Engineer: A glutamate stands out on one loop of the target, at a site otherwise rich in aromatic rings. The protein is a cyclic nucleotide-binding domain-containing protein from Chryseobacterium, possibly just one domain of it, and the binder is a nanobody.

The target sequence is: MIFNEELLLSLGAEMQTYKANEVIFTEGGQPNYFYQIIHGSVKLNNYQEDGREFIHSVPFKGHCFGETFLFSEVPYPINAIALEDSDILRLPKLKFLAF

The starting nanobody is: QVQLVESGGGLVQAGGSLRLSCAASGRTSSILAMGWFRQAQGKEREFVATINLNTGRTYYTNSVKGRFTISRDDATNTVYLQMNSLKPEDTAIYYCAAVGFDPGGGGYYYNYKYYWGQGTQVTVSS

Backbone model:
């Protein structure tokens, strides 16, 4: 589902710019934001102890990610990494949950 | 889609130990992580421990670090919570939880969903 960008901004979302390969969040980190991709793409993955990668999905323009983990205080089970230069709206946890 | 069944709860004296088990069944290949939450009477459910089924990494809430250990049996999709040095404040209903992909989502979501067990009571007497 694409949320209206103006709506997200009115709720307090901020545009963030990520360069290719920049980490957005990591496995084990605290969930703090809802994310919606405005431009670009993100891989959701894990790395094994030996460095092997498993990519679960590749959200792109219009896709949201990260929101599922906000409801339970569970550490992120995956990494989010920009695959290309990306513009992503992020909305703080408390504002998203109040919405 | 995914069913979780907990076992191993009971009554134990402070300082004692219990081992909880959670067996997952159904569409288990979609599960990313499994873990434990607990809810004491009159309180909100709180995170206890998780294990990432892809990486094997474990995570704990601060109050249980060093006392609780989560582990898994890869062959059976079963996770365990070894609870040592139990305290009265550990008294709660312990719920197994799993997070995985939900393939029923359409459009622009990547659908992760939590699955919950029925809970098992752990009571720690002083």
């Amino acid at each position: 589902m694409i949320f209206n960008e103006e709506l997200l901004l009115s709720l307090g979302a901020e545009m963030q710019t990520y360069k290719a390969n920049e980490v957005i969040f990591t496995e084990g980190g605290q969930p703090n934001y809802f994310y919606q991709i405005i431009h670009g793409s993100v891989k959701l993955n894990n790395y094994q102890e030996d460095g092997r990668e498993f990519i679960h999905s590749v959200p792109f323009k219009g896709h949201c990610f990260g929101e599922t983990f906000l409801f339970s205080e569970v550490p992120y089970p995956i990494n989010a990494i920009a695959l290309e230069d990306s513009d992503i709206l992020r909305l703080p946890k408390l504002k998203f949950l109040a919405f | 889609q995914v069913q979780l069944v907990e076992s191993g709860g009971g009554l134990v004296q402070a300082g004692g130990s219990l081992r909880l088990s959670c067996a997952a069944s159904g569409r288990t290949s979609s599960i990313l992580a499994m873990g434990w939450f607990r809810q004491a009477q009159g309180k909100e459910r709180e995170f206890v421990a998780t294990i990432n089924l892809n990486t094997g990494r474990t995570y704990y809430t601060n109050s249980v670090k060093g006392r609780f250990t989560i582990s898994r049996d890869d062959a059976t999709n079963t996770v365990y919570l070894q609870m040592n040095s139990l305290k009265p404040e550990d008294t709660a209903i312990y719920y197994c939880a799993a997070v995985g992909f939900d393939p029923g989502g359409g459009g622009y979501y990547y659908n992760y969903k939590y699955y919950w067990g029925q809970g098992t009571q752990v009571t720690v007497s002083s």

Analyst: Every structure and every effect on binding here is computed, not measured. Numbering runs sequentially along each chain, with no antibody scheme. The starting nanobody has no reliable predicted placement on the target.

Engineer: Is N52S, in the binder's CDR2, a neutral change for predicted binding?

Analyst: No, it is detrimental. Serine is shorter than asparagine and lacks its amide. Neither version settles on the target, so contacts cannot explain the difference.

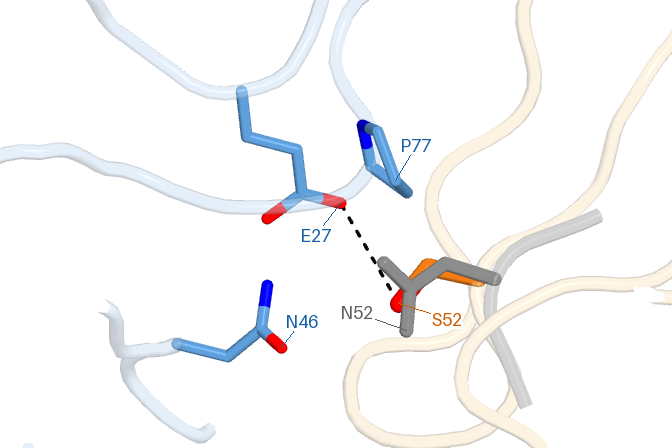
N52S near target E27, N46 and P77, with the old side chain gray, the new one orange and target residues blue. In every panel, a dashed line is a polar contact in that particular model; the text follows the consensus of the predictions, so the two can differ.

Engineer: Do T55L and Y59H, both in CDR2, strengthen or weaken the modelled complex?

Analyst: They weaken it. Each removes a hydroxyl, one in exchange for a greasy branch and the other for a smaller ring. The placement stays uncertain, and their effects cannot be separated.

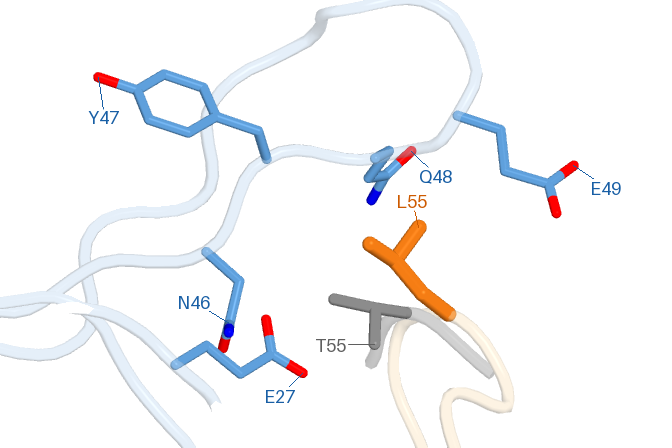
T55L with target E27, N46 and Q48.

Engineer: Does predicted binding get worse or better with R57D in CDR2?

Analyst: Worse, most likely. A long positive side chain becomes a short negative one. That could be unwelcome near the target's glutamates, but there is no dependable pose to support the idea.

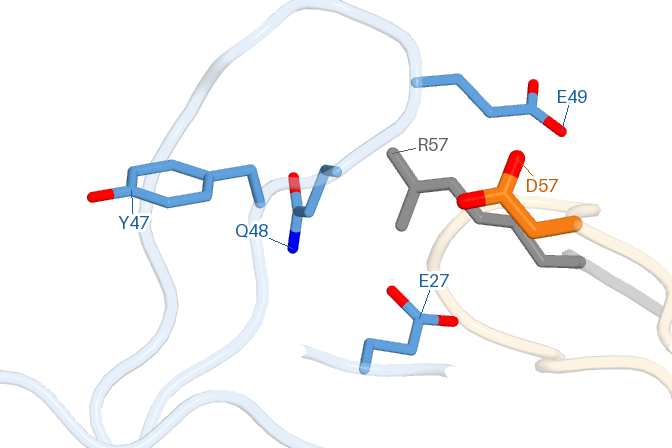
R57D with target E27, Q48 and E49.

Engineer: How would N52K change the interaction?

Analyst: It is predicted to weaken it. A long, charged lysine fails to improve on asparagine, just as serine does. The binder is still unplaced, so the cause is unclear.

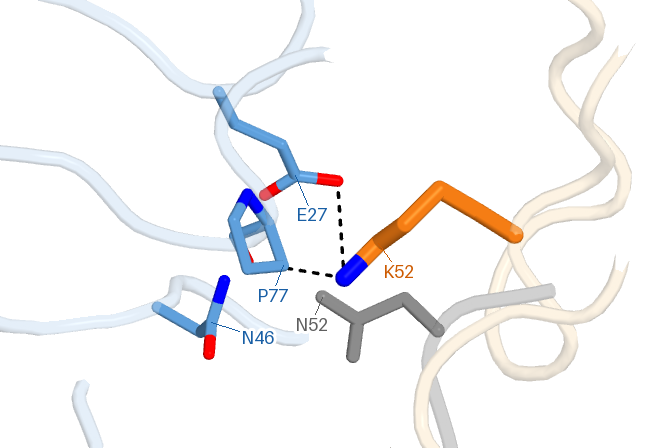
N52K with target E27, N46 and P77.

Engineer: Is F101Y, in CDR3, neutral?

Analyst: Yes, about neutral in the predictions. It keeps the ring and adds a hydroxyl, without settling the binder's position. F101 stays.

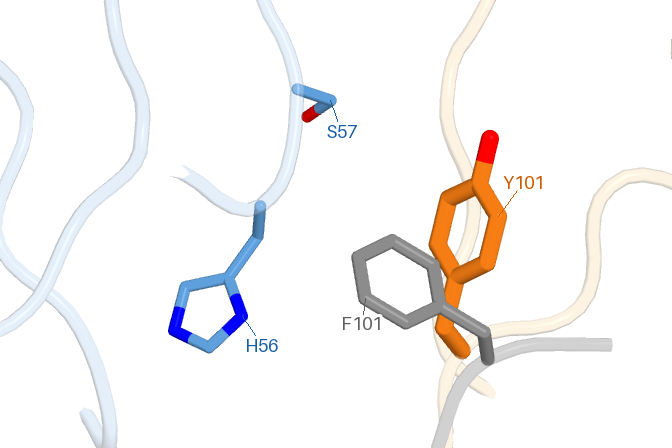
F101Y with target H56 and S57.

Engineer: Does Y112Q, also in CDR3, strengthen or weaken the complex?

Analyst: It weakens the predicted complex. A flexible polar amide replaces an aromatic ring. Losing hydrophobic surface may matter, though neither version gives trustworthy contacts. The start remains the best design so far.

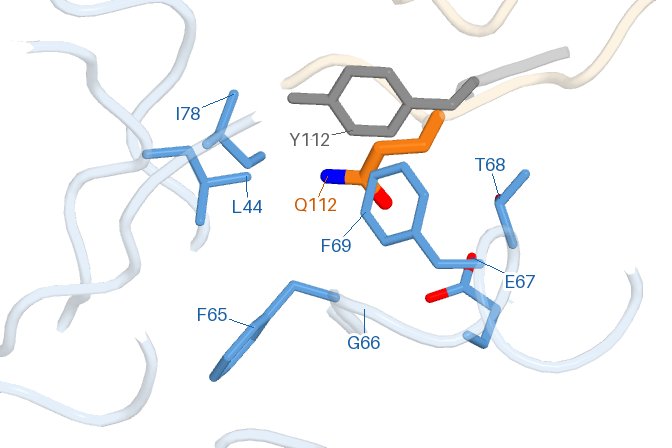
Y112Q with target T68, F69 and I78.

Engineer: Does binding get worse or better with N54H in CDR2 and Y112M in CDR3 together?

Analyst: Better, by prediction, and a well-defined pose appears where there was none. Binder H54 lies against target F54 and H56 and makes a backbone hydrogen bond to Q48. Binder M112 nestles against target T68, F69 and I78, with a backbone hydrogen bond to T68.

Histidine offers a flat ring to aromatic neighbours. Methionine is flexible like glutamine but nonpolar, which may suit that greasy patch. Neither substitution can take the credit alone, and both are carried forward.

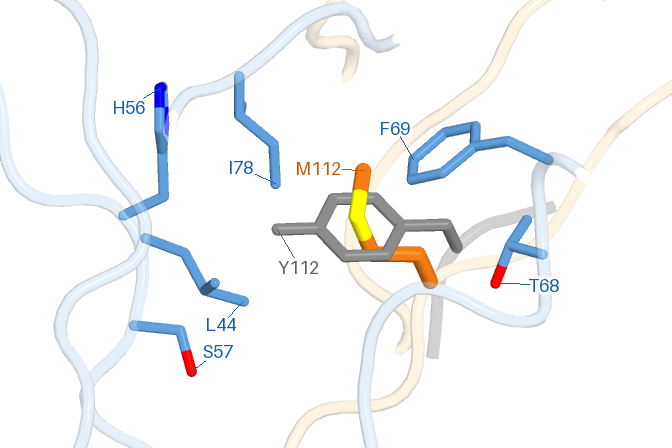
Y112M with target T68, F69 and I78.

Engineer: How would Y59R in CDR2, with V99I in CDR3, change the interaction?

Analyst: They would weaken it greatly, in the model. Binder Y59 hydrogen-bonds to target E27 and rests on G28 and P75, while binder V99 touches target F69. With arginine and the larger isoleucine, the defined pose disappears. This round alone cannot say which is responsible.

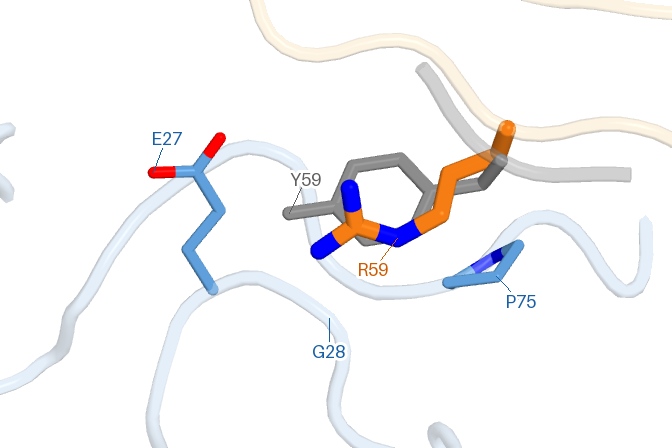
Y59R with target E27, G28 and P75.

Engineer: Is Y59R by itself neutral?

Analyst: No, it is predicted to be severely detrimental, again leaving the binder unplaced. Arginine could in principle pair with target E27, but it lacks the aromatic ring that lies on G28 and P75. I infer that this fit matters more than an opposite charge. Y59R is enough to cause a large loss, so V99I's own effect stays unknown.

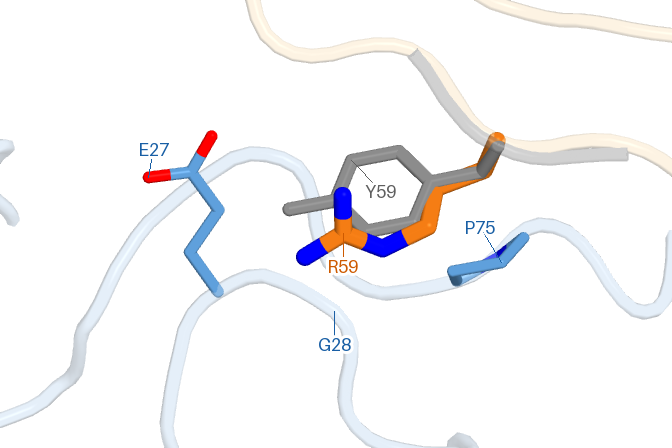
Y59R with target E27, G28 and P75.

Engineer: Do T55Q in CDR2 and Y114I in CDR3 strengthen or weaken the complex?

Analyst: They weaken the modelled complex. Binder T55 hydrogen-bonds to target E27 and leans on N46, and binder Y114 lies against target T68. Afterwards no placement is dependable. Glutamine may be too long for that short hydrogen bond, or isoleucine a poor stand-in for the ring.

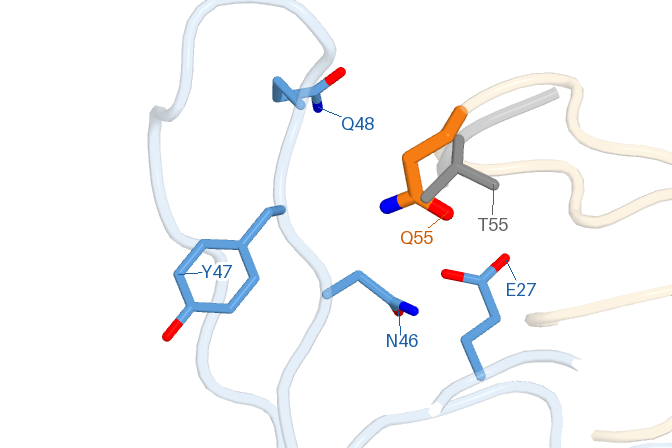
T55Q with target E27, N46 and Q48.

Engineer: Does binding get worse or better with H54N and Y59N, both in CDR2?

Analyst: Much worse, the predictions say, and the pose is lost. Both rings become small amides: the one against target F54 and H56, and the one reaching E27, G28 and P75. Lost ring packing is a plausible cause, but this does not isolate the value of H54.

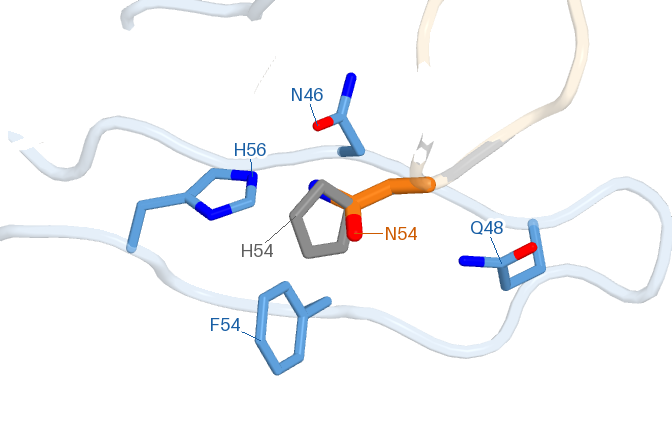
H54N with target Q48, F54 and H56.

Engineer: How would T55S in CDR2 change the interaction?

Analyst: It is expected to strengthen it, and it joins the best design so far. Serine keeps the hydrogen bond to target E27 and gives up threonine's contact with N46. Binder H54 now touches that asparagine, and binder N52 meets E27. Meanwhile H54 loses its backbone hydrogen bond to target Q48, and binder R57 loses a salt bridge with E27.

Dropping the methyl while keeping the hydroxyl may let the loop sit more comfortably. That would also fit the poorer results of the pairs containing leucine or glutamine here.

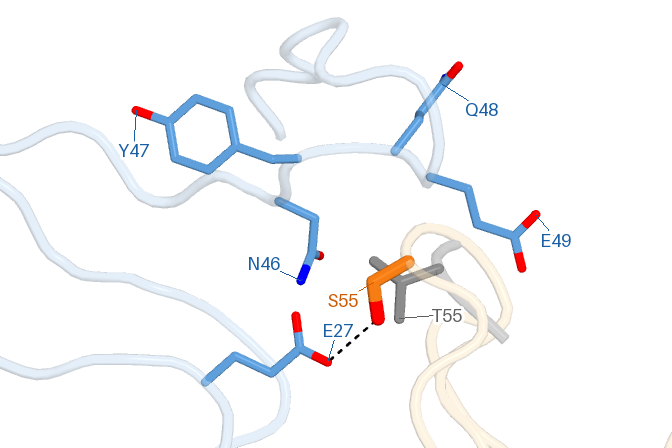
T55S with target E27, N46 and Q48.

Engineer: Is Y110H, in CDR3, neutral?

Analyst: Yes, roughly neutral for predicted binding. The tyrosine has no lasting contact with the target, and histidine only grazes target S57, C64 and E67. Binder Y108 also slips off target H63. Position 110 seems peripheral, and Y110 stays.

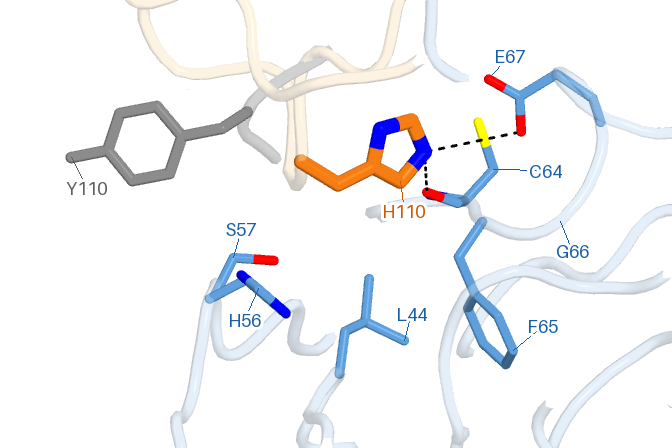
Y110H with target S57, C64 and E67.

Engineer: Do S55E and G56R in CDR2 strengthen or weaken the complex?

Analyst: They weaken it sharply, by prediction, and the binder loses its placement. Binder S55 hydrogen-bonds to target E27, while binder G56 just brushes target E49. Glutamate replaces a hydrogen-bond donor with a negative charge beside E27, and arginine adds bulk where glycine allows a tight turn. Either could be disruptive.

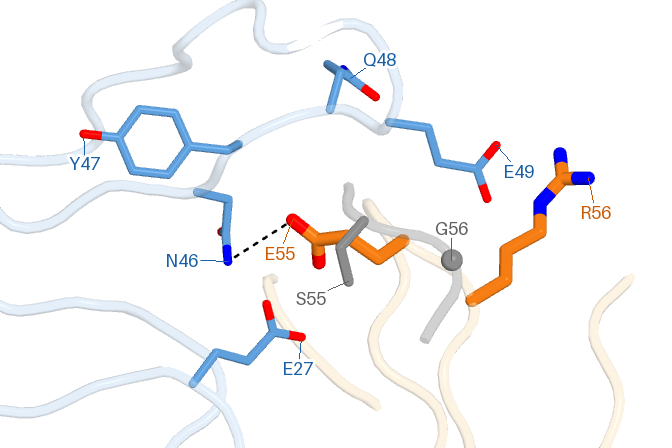
S55E and G56R with target E27, N46 and E49.

Engineer: Does binding get worse or better with Y114H in CDR3?

Analyst: Worse, most likely, in the model. Histidine keeps tyrosine's contact with target T68, reaches F69 and S72, and hydrogen-bonds to S72. Binder Y110 also meets target S57. However, binder F47 leaves target V74, binder Y59 leaves P75, and binder Y108 leaves H63. The local gains may come with a shift that loosens the wider interface, so Y114 stays.

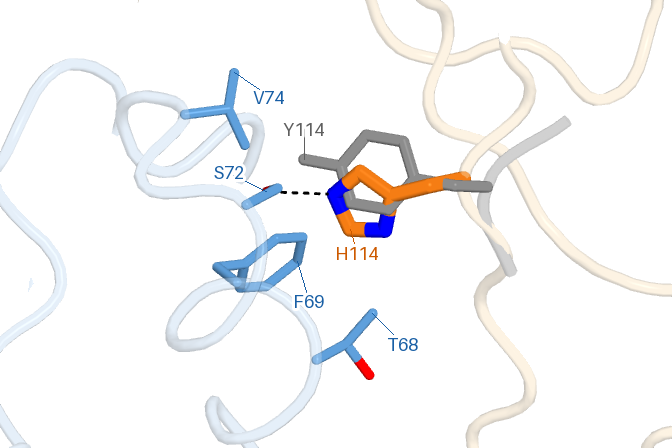
Y114H with target T68, F69 and S72.

Engineer: How would L32T, in CDR1, change the interaction?

Analyst: It would strengthen the predicted interaction, and it is kept. Leucine touches target P77 and I78, whereas threonine keeps only P77. Binder F101 now reaches target I78 and L44, and framework F47 meets target E73. A shorter side chain seems to leave room for other parts of the binder to close in.

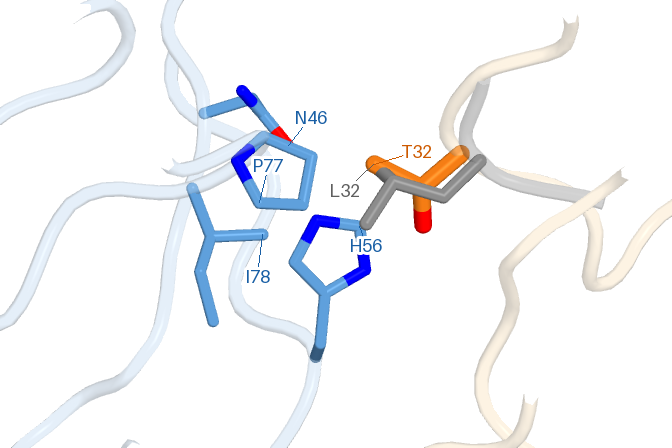
L32T with target H56, P77 and I78.

Engineer: Is F101A, in CDR3, neutral?

Analyst: No, it is predicted to be beneficial, and it is carried forward. Phenylalanine lies against target L44, H56, S57 and I78, and alanine holds none of those contacts steadily. Yet binder F37, Y114 and W116 all gain contact with target F71.

The ring may prop the binder away from a better fit around F71. That agrees with the equally bulky tyrosine making little difference, although that comparison comes from an unplaced design.

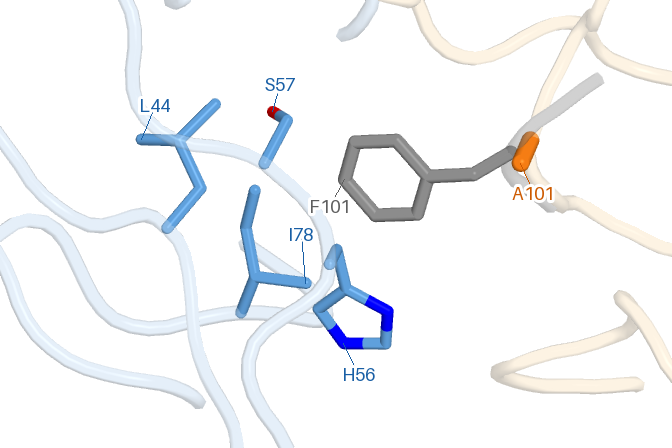
F101A with target L44, H56, S57 and I78.

Engineer: Does N52D, in CDR2, strengthen or weaken the complex?

Analyst: It greatly weakens the modelled complex, and the pose dissolves. Binder N52 sits against target E27 and hydrogen-bonds to the backbone of P77. Aspartate has nearly the same shape, but loses the amide donor and puts a negative charge beside E27. Since serine and lysine also do worse, the position probably needs both asparagine's reach and its neutral amide.

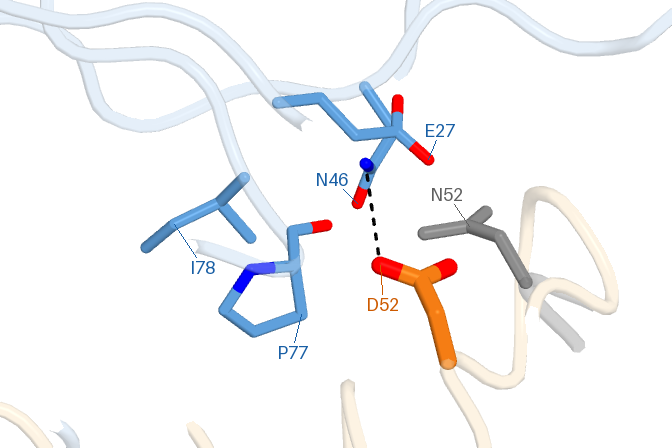
N52D with target E27, N46 and P77.

Engineer: Which design comes out best overall?

Analyst: The one from the F101A round, carrying L32T, N54H, T55S, F101A and Y112M. Its predicted binding is far better than the start's, and its modelled interface is well defined.

Its sequence is: QVQLVESGGGLVQAGGSLRLSCAASGRTSSITAMGWFRQAQGKEREFVATINLHSGRTYYTNSVKGRFTISRDDATNTVYLQMNSLKPEDTAIYYCAAVGADPGGGGYYYNMKYYWGQGTQVTVSS

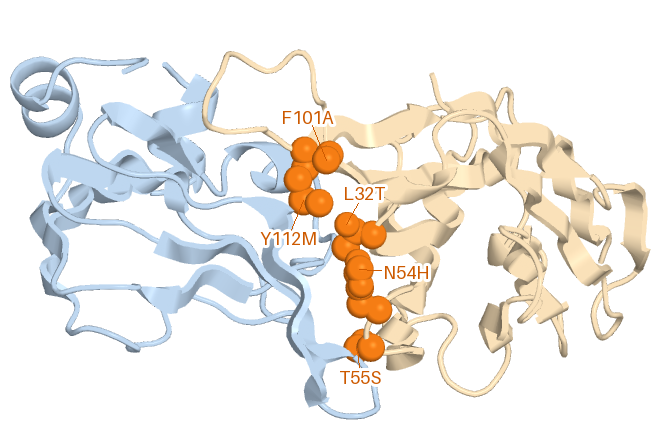
The whole final complex, with the target pale blue, the binder pale orange and side chains that differ from the start as orange spheres.

Engineer: What does this target want from a binder?

Analyst: The predictions favor neutral hydrogen-bond donors around target E27. Binder S55 offers a small hydroxyl, and Y59 offers another on a ring that covers target G28 and P75. Binder N52 lies alongside, bonding to the backbone of target P77.

They also favor broad hydrophobic packing. Binder M112 meets target F69 and I78, while Y114 and framework F37 and W116 gather around target F71. Framework F47 covers target V74 and P75. The ring of binder H54 rests on target F54 and H56, and binder Y108 and Y109 reach target F60, H63 and C64. The framework contacts and those last tyrosines are untested by substitution, and H54 and M112 arrive only as a pair.

Small side chains are favored at binder positions 32 and 101, where bulk appears to hinder the overall fit. The predictions argue against acidic residues facing target E27, long side chains at binder position 55, and replacing binder N52, Y59 or Y114, even where a replacement gains a local hydrogen bond.